The surface covered by this antibody Fv ran across a helical region and onto an adjoining strand of its target, a stress-response A/B barrel domain-containing protein from leotiomyceta. Every structure and outcome described here reflects a computed view of the interface rather than a laboratory measurement.

Target sequence: MGLIHILFFKFGASAPSDIVADICQRLVSLQEKCVSPNTGKPYIKSFKGGKDNSPEGKQGGFTHAFVCEFENDADRYYYLNRDPAHLAFVDSLSTAPPGLIEDLKVLDFAPGIF

Starting design: VH: QVQLQESGPGLVKPSETLSLTCTVSGFLVKLIGWHWVRQAPGKGLEWLGVIEVSGATVYNTPFTSRLTISVDTSKNQFSLKLSSVTAADTAVYYCARVSTEGGLHWGQGTLVTVSS VL: EIVLTQSPDFQSVTPKEKVTITCRASQSIDKDLHWYQQKPDQSPKLLIKHATESASGIPSRFSGSGSGTDFTLTINSLEAEDAATYYCQQYEEHPWTFGQGTKLEIK

Modelled complex:
């Protein structure tokens, strides 16, 4: 059963657009950079994201969303806990200036399980 | 540099709840999963569980009914509660995160003694 | 759950000797194994990651080998400061488990 991992970022209103774009591009690049330690091959099925453009006005101040798909629980486990490319990306966010990232929300689900 | 500091009471009475806090410096607590590991005096290491970025928890089987791991983003802390303790729960408790090398980066550890 | 069994439990060794510590998993864990060193009153320190790769700052005398169920930590030309307890840890699946430990003492 595939797994969907969703991230919502709230970047600050004063965040430089080029820095925000760089962070977003580095995040989606994990699809290619995250490889299995046993096979050496990419294991993330898809990793897409973008700036919010919803006309409904219900985004609650969140500015960007990302959707990541894993084949199975083992790949998500490795991504979250072990993958050095993912962990390095996360560490790079800890050095961000105060107020660049105001909030982060994460939701995971298996399609069709309610 | 990321710093992890365990704090809490060193002595807990049997049947009560053991409660520990890990204070995280140099890293936002909400960005990664956080682990607890313990080591009884003179014994080996025992993984207790993890709280993931989503808030989901996974506990080691013997602890599923007694263990709660939680995050307080406002204080940049995560915590452990272990209910109904006995002398067998006497141990050094470590908080930890996975490092960029894939192994655990550990706090200093804090001894908790369960005794009357 | 995956059980890791280390051998030996204890070894008294002479400086400059080669030391071999083994870790056997109850089922295949591919190369999803770390080695830690723990000195008295200290937190564990990562030595070898992913069965065979040295962690940053680890002396070259430490090496790891193996895959599947049989793993080995080797210390070439043991030094006095290597007196410690050594643990293997699997990360193939939750719950994470550790070997029971191997205590090395220097004569």
């Amino acid at each position: 059963m595939g797994l969907i991992h969703i991230l919502f970022f709230k970047f600050g209103a004063s965040a430089p657009s080029d820095i925000v774009a760089d962070i977003c591009q580095r995040l989606v690049s994990l699809q290619e950079k995250c490889v299995s330690p046993n096979t050496g091959k990419p294991y993330i099925k898809s990793f897409k994201g973008g700036k919010d453009n919803s006309p409904e006005g219900k985004q609650g101040g969140f500015t960007h969303a990302f959707v990541c798909e894993f084949e199975n629980d083992a790949d998500r486990y490795y991504y979250l806990n072990r993958d050095p490319a993912h962990l390095a990306f996360v560490d790079s966010l800890s050095t961000a200036p105060p107020g660049l990232i105001e909030d982060l929300k994460v939701l995971d689900f298996a399609p069709g399980i309610f | 540099q990321v710093q992890l500091q365990e704090s809490g009471p060193g002595l807990v009475k049997p049947s009560e709840t053991l409660s520990l806090t890990c204070t995280v410096s140099g890293f936002l607590v909400k960005l990664i999963g956080w682990h607890w590991v313990r080591q009884a005096p003179g014994k080996g290491l025992e993984w207790l569980g993890v709280i993931e970025v989503s808030g989901a928890t996974v506990y080691n089987t013997p602890f599923t009914s007694r263990l709660t791991i939680s995050v307080d983003t406002s204080k940049n802390q995560f915590s452990l509660k272990l209910s109904s303790v006995t002398a067998a729960d006497t141990a050094v408790y470590y908080c930890a995160r996975v490092s960029t090398e894939g192994g655990l980066h550990w706090g200093q550890g804090t001894l908790v003694t369960v005794s009357s | 759950e995956i059980v890791l069994t280390q051998s030996p439990d204890f070894q008294s060794v002479t400086p400059k000797e080669k030391v071999t510590i083994t870790c056997r998993a109850s089922q295949s864990i591919d190369k999803d194994l770390h080695w830690y060193q723990q000195k008295p009153d200290q937190s564990p320190k990562l030595l070898i990651k992913h069965a065979t790769e040295s962690a940053s700052g680890i002396p070259s005398r430490f090496s790891g080998s193996g895959s599947g169920t049989d793993f080995t930590l080797t210390i070439n030309s043991l030094e006095a400061e290597d007196a410690a307890t050594y643990y293997c840890q699997q990360y193939e699946e939750h719950p994470w488990t550790f070997g029971q430990g191997t205590k090395l003492e220097i004569k």

Residues are numbered sequentially along each chain, not by an antibody scheme. In the starting design, the light chain's CDR-L3 loop lay against target Tyr77, Asn81 and Arg82. On the heavy chain, CDR-H3 met target Leu87 and Asp91, CDR-H1 reached from the helical region to Asp103 on the target strand, and CDR-H2 rested on target Val106.

The first variant carried heavy-chain Thr100→Ala in CDR-H3, where threonine had rested against target Asp91. The substitution was predicted to stabilize the complex and was carried forward. Alanine still touched Asp91, although heavy-chain Phe27 no longer did. A smaller side chain may have fitted more easily against the helix, but the contacts offered no clear explanation.

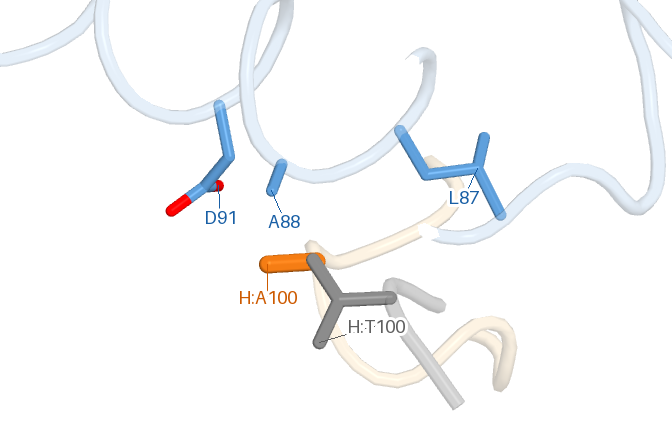
Heavy-chain Thr100→Ala beside target Leu87, Ala88 and Asp91, with the old side chain gray, the new one orange and target residues blue. In every panel, a dashed line is a polar contact in that particular model; a bond that most other predictions lack is treated as absent in the text.

Light-chain His94→Tyr changed a CDR-L3 residue that lay against target Tyr77. The modelled association was on par with the running best, so histidine stayed. Tyrosine kept that contact and added a hydrogen bond to target Asn81, which perhaps only replaced bonds to water.

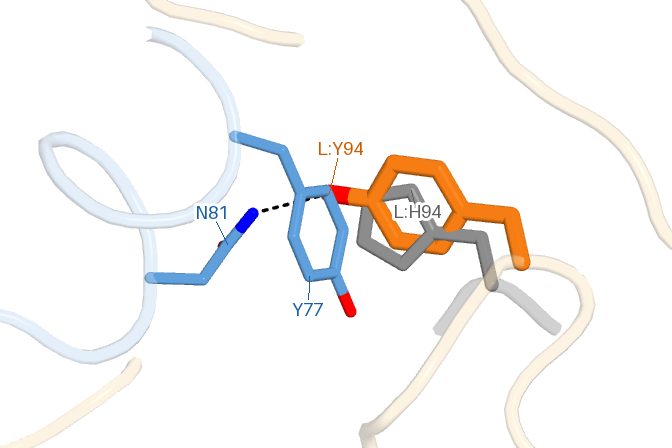
Light-chain His94→Tyr with target Tyr77 and Asn81.

Light-chain Tyr91→Asn, also in CDR-L3, replaced a residue that touched target Arg82 and made a backbone hydrogen bond to target Tyr77. Predicted recognition equalled that of the running best, and the substitution was set aside. Asparagine preserved both interactions, suggesting that neither needed the ring.

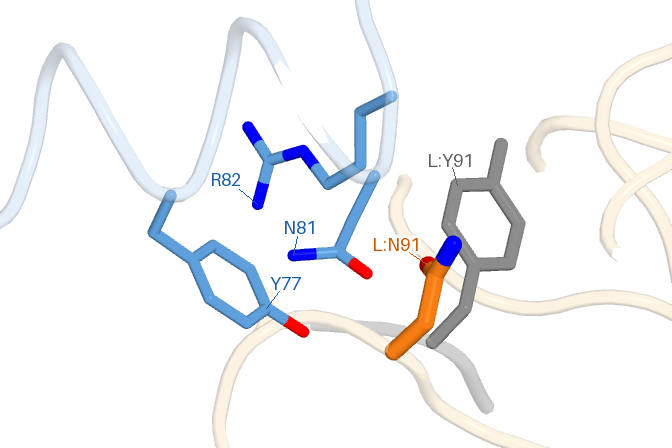
Light-chain Tyr91→Asn with target Tyr77, Asn81 and Arg82.

Heavy-chain Lys30→Phe altered CDR-H1 where it faced the target strand. Lysine had formed a salt bridge there with Asp103 and a hydrogen bond to the Leu104 backbone, while sitting near the like charge of Lys105. The predicted affinity was higher, and this variant became the running best. Phenylalanine lay along target Ile101, Glu102, Asp103 and Leu104. Broad packing and relief of charge repulsion probably outweighed the lost polar bonds.

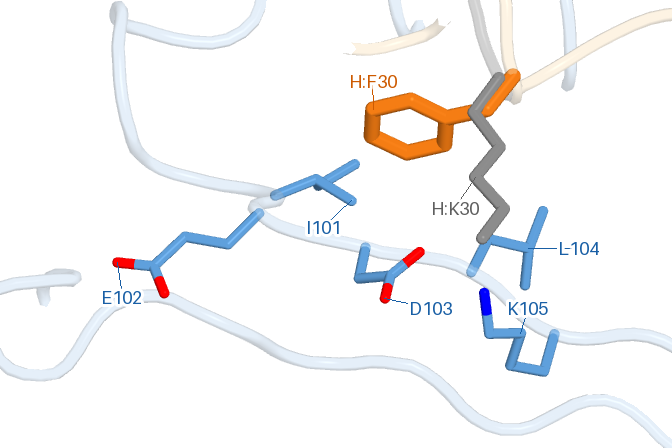
Heavy-chain Lys30→Phe with the target stretch from Ile101 to Lys105.

Light-chain His94→Tyr was tried again on this background, where histidine still touched target Tyr77. It left the computed stability of the complex about the same and was not kept. The hydrogen bond to target Asn81 reappeared, again without evident benefit.

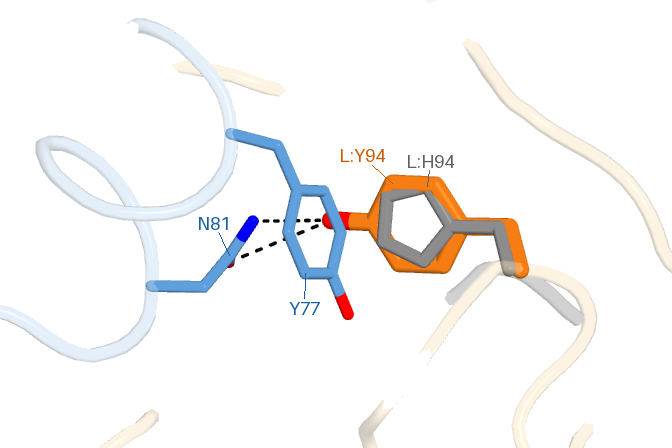
Light-chain His94→Tyr beside target Tyr77 and Asn81.

Light-chain Asp32→Ile replaced a CDR-L1 residue that leaned on target Arg82 and formed a salt bridge with it. Association was predicted to match the running best, which retained aspartate. Isoleucine touched Arg82 without pairing with its charge, so nonpolar contact apparently could stand in for the salt bridge.

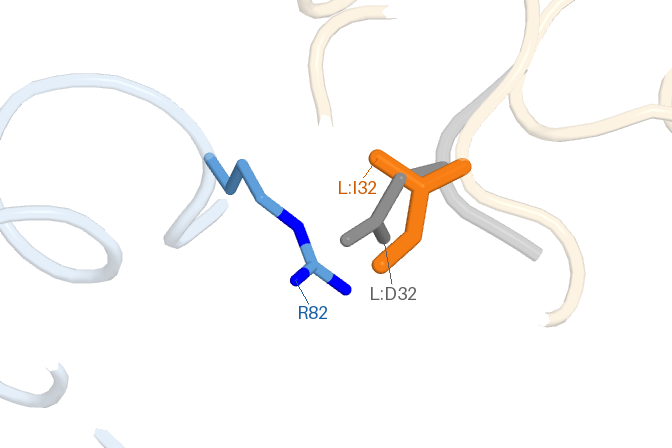
Light-chain Asp32→Ile with target Arg82.

Heavy-chain Ala100→Ile enlarged the residue touching target Asp91. Modelled recognition was level with the running best, and alanine remained. Isoleucine reached target Ala88 as well as Asp91. There seemed to be room for a branched side chain, so size alone was unlikely to explain alanine's advantage over threonine.

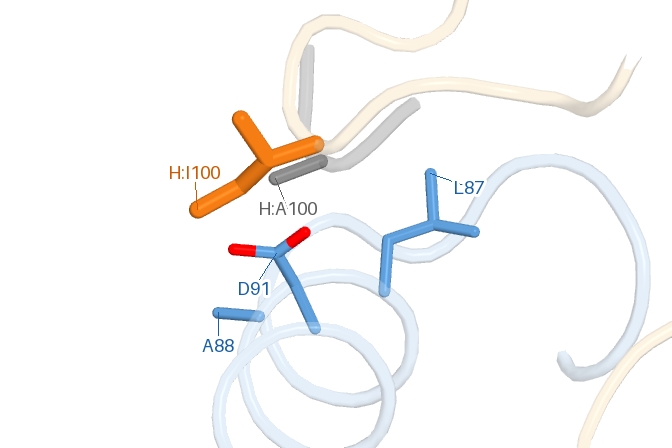
Heavy-chain Ala100→Ile with target Leu87, Ala88 and Asp91.

Light-chain Trp96→His changed a CDR-L3 residue that hydrogen-bonded to target Tyr77 and pressed against target Asn81. The expected affinity was lower, and tryptophan was retained. Histidine kept the hydrogen bond but lost the Asn81 contact, which suggested that the surface covered by the larger ring mattered.

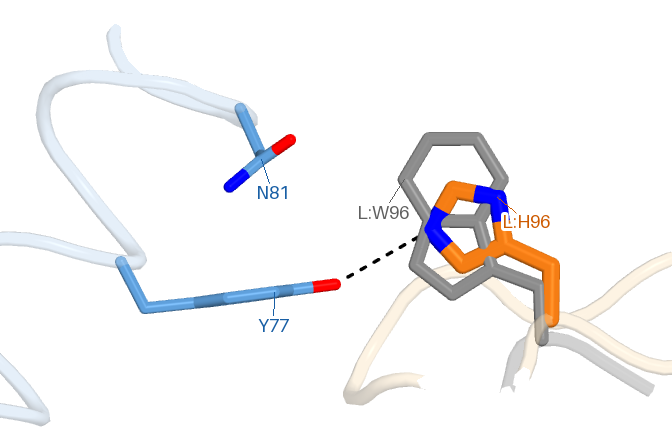
Light-chain Trp96→His with target Tyr77 and Asn81.

Heavy-chain Ile32→Thr put a smaller, more polar residue in CDR-H1, where isoleucine had sat against target Val90. The substitution stabilized the modelled complex and joined the running best. Threonine only grazed Val90, so contacts with the target did not account for the gain.

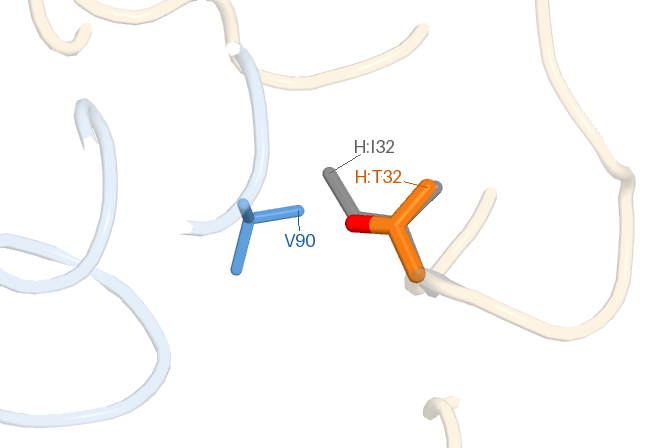
Heavy-chain Ile32→Thr with target Val90.

Heavy-chain Ser54→Leu replaced a CDR-H2 serine that lay against Val106 on the target strand. Predicted association was strongly disfavored relative to the running best, and serine stayed. The variant could not be placed reliably on the target, leaving no new contacts to interpret. Leucine might seem a natural partner for valine, but it may have been too bulky for this close approach.

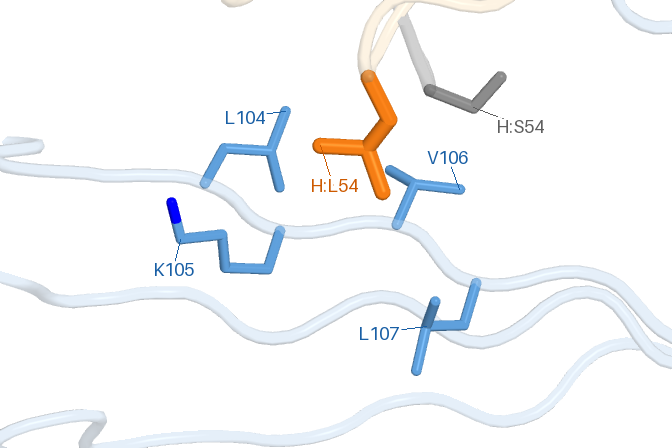
Heavy-chain Ser54→Leu with target Leu104, Lys105, Val106 and Leu107.

The next variant combined light-chain Asp32→Asn and His94→Tyr. The aspartate had paired with the charge of target Arg82, and the histidine had touched target Tyr77. Computed recognition was comparable to the running best, and neither substitution was adopted. Asparagine contacted Arg82 without a salt bridge, while tyrosine lay on Tyr77 and hydrogen-bonded to target Asn81. This agreed with the tolerance already seen at each position.

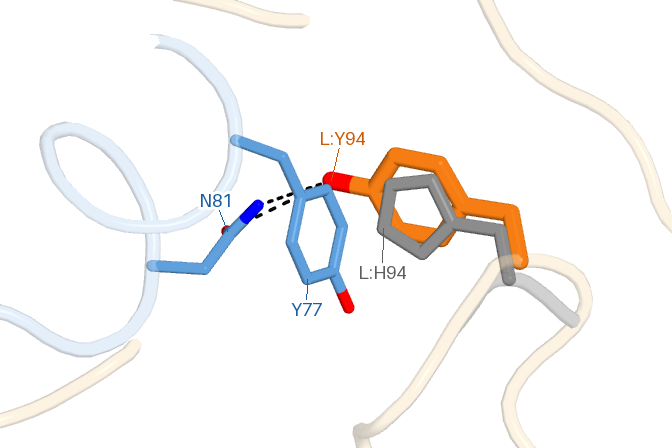
Light-chain His94→Tyr near target Tyr77 and Asn81.

Light-chain Asp32→Tyr exchanged the same salt-bridge partner of target Arg82 for an aromatic residue. The predicted affinity was about the same, so the running best stood. Tyrosine lay against target Tyr78 and Arg82, and light-chain Tyr91 and Glu92 gained backbone hydrogen bonds to that arginine. These additions may simply have balanced the lost charge pair.

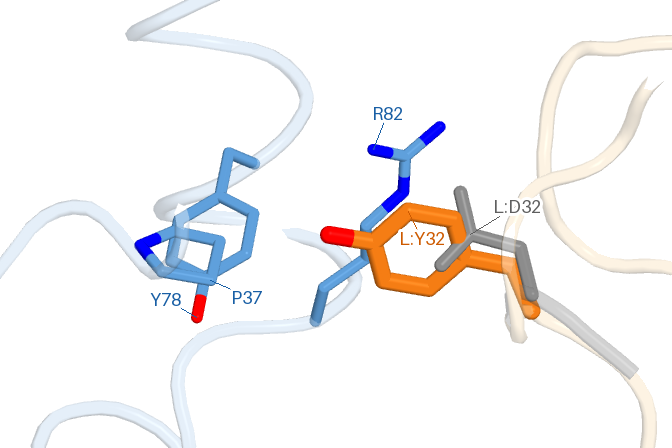
Light-chain Asp32→Tyr with target Pro37, Tyr78 and Arg82.

Heavy-chain Ala100→Arg introduced a long, positive side chain where alanine had touched target Asp91. The complex was predicted to be about as stable as before, and alanine was kept. Like isoleucine, arginine contacted target Ala88 and Asp91. It formed no salt bridge with the aspartate, which may be why its charge brought no advantage.

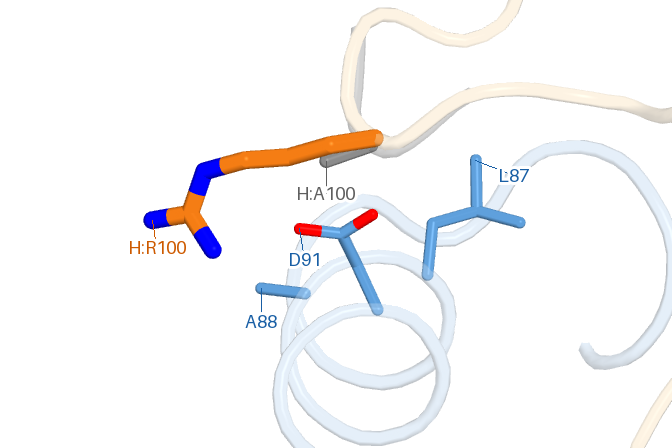
Heavy-chain Ala100→Arg with target Leu87, Ala88 and Asp91.

Light-chain Tyr91→Asn and His94→Met were then made together. Tyrosine had touched target Arg82 and made a backbone hydrogen bond to target Tyr77, against which the histidine also lay. Modelled association was favored over the running best, and both substitutions were carried forward. The new residues kept the same contacts, while heavy-chain Ala100 gained contact with target Ala88 and a backbone hydrogen bond to target Asp91, hinting that the Fv had settled differently. The asparagine had been neutral alone on an earlier background and the methionine was never tested alone, so the credit belonged to the pair.

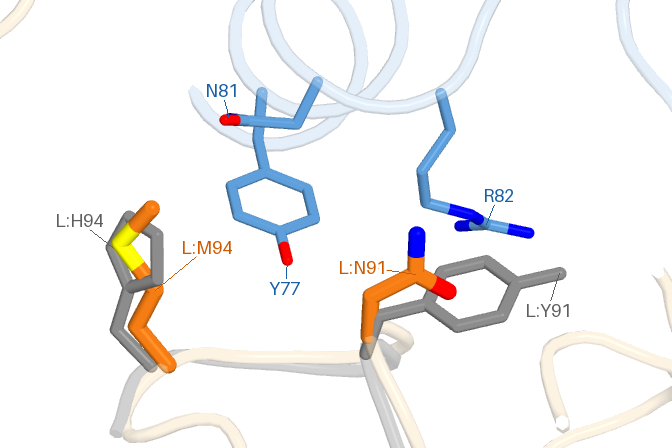
Light-chain Tyr91→Asn and His94→Met with target Tyr77, Asn81 and Arg82.

Light-chain Glu93→Ile changed a CDR-L3 residue that only brushed target Tyr77. Predicted recognition matched the running best, and glutamate stayed. Isoleucine made equally little contact, suggesting that this side chain contributed little to the interface.

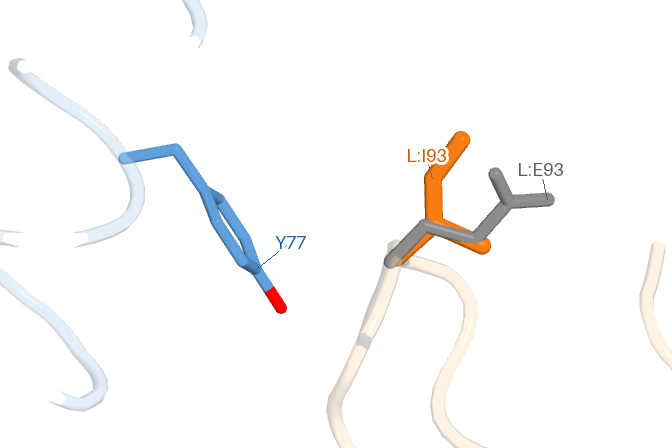
Light-chain Glu93→Ile with target Tyr77.

Heavy-chain Phe30→Asn placed a small amide where the ring had covered target Ile101 through Leu104. The computed affinity was lower, and phenylalanine was retained. Asparagine hydrogen-bonded to target Asp103 and the Leu104 backbone, and heavy-chain Phe27 gained contact with target Leu93. Because this uncharged residue also fell short, phenylalanine's advantage over lysine probably involved packing and not merely the removal of a repulsive charge.

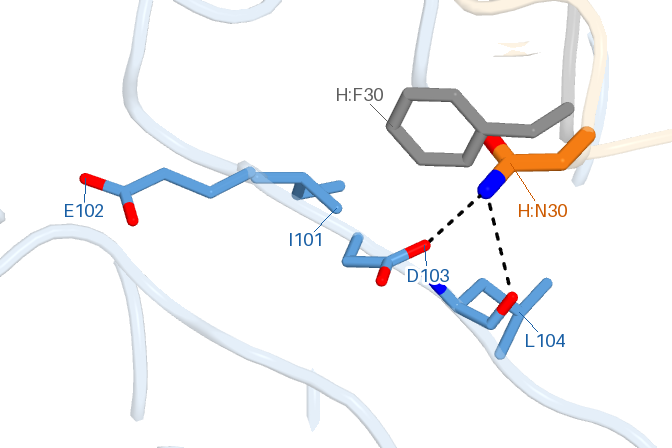
Heavy-chain Phe30→Asn with target Ile101, Glu102, Asp103 and Leu104.

The best design overall carried heavy-chain Lys30→Phe, Ile32→Thr and Thr100→Ala together with light-chain Tyr91→Asn and His94→Met. It was predicted to bind far better than the starting design, and its interface was modelled with confidence.

Final design: VH: QVQLQESGPGLVKPSETLSLTCTVSGFLVFLTGWHWVRQAPGKGLEWLGVIEVSGATVYNTPFTSRLTISVDTSKNQFSLKLSSVTAADTAVYYCARVSAEGGLHWGQGTLVTVSS VL: EIVLTQSPDFQSVTPKEKVTITCRASQSIDKDLHWYQQKPDQSPKLLIKHATESASGIPSRFSGSGSGTDFTLTINSLEAEDAATYYCQQNEEMPWTFGQGTKLEIK

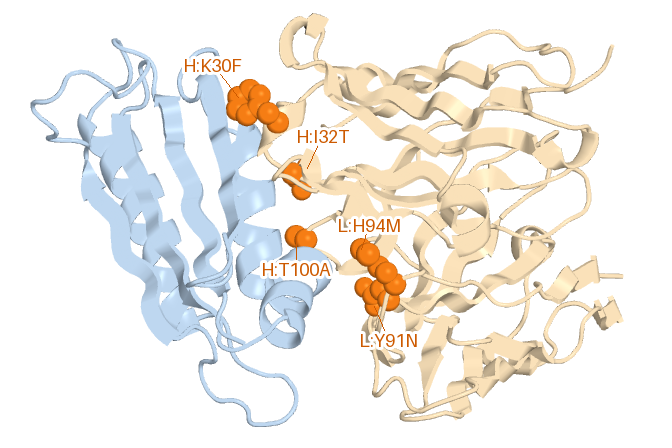
The whole final complex, with the target pale blue, the binder pale orange and the side chains that differ from the start as orange spheres.

Along the target strand, the predictions favored an aromatic ring at heavy-chain position 30 over either polar residue tried. Heavy-chain Leu28 and Leu31 extended this nonpolar patch around target Ile101, while heavy-chain Val53 and the small Ser54 met target Val106. On the helical region, they favored a large ring at light-chain 96 against target Tyr77 and Asn81, the light-chain pair Asn91 and Met94, and threonine over isoleucine at heavy-chain 32. Alanine sufficed at heavy-chain 100. Heavy-chain Phe27 and Val98 also covered this region and heavy-chain Arg97 formed a salt bridge with target Asp91, although none of the three was varied.

The substitutions to avoid, on these predictions, were a bulky leucine at heavy-chain 54 above all, then a polar residue at heavy-chain 30 or a smaller ring at light-chain 96. Light-chain positions 32 and 93 tolerated quite different side chains, and an extra hydrogen bond from light-chain 94 to target Asn81 brought no predicted gain.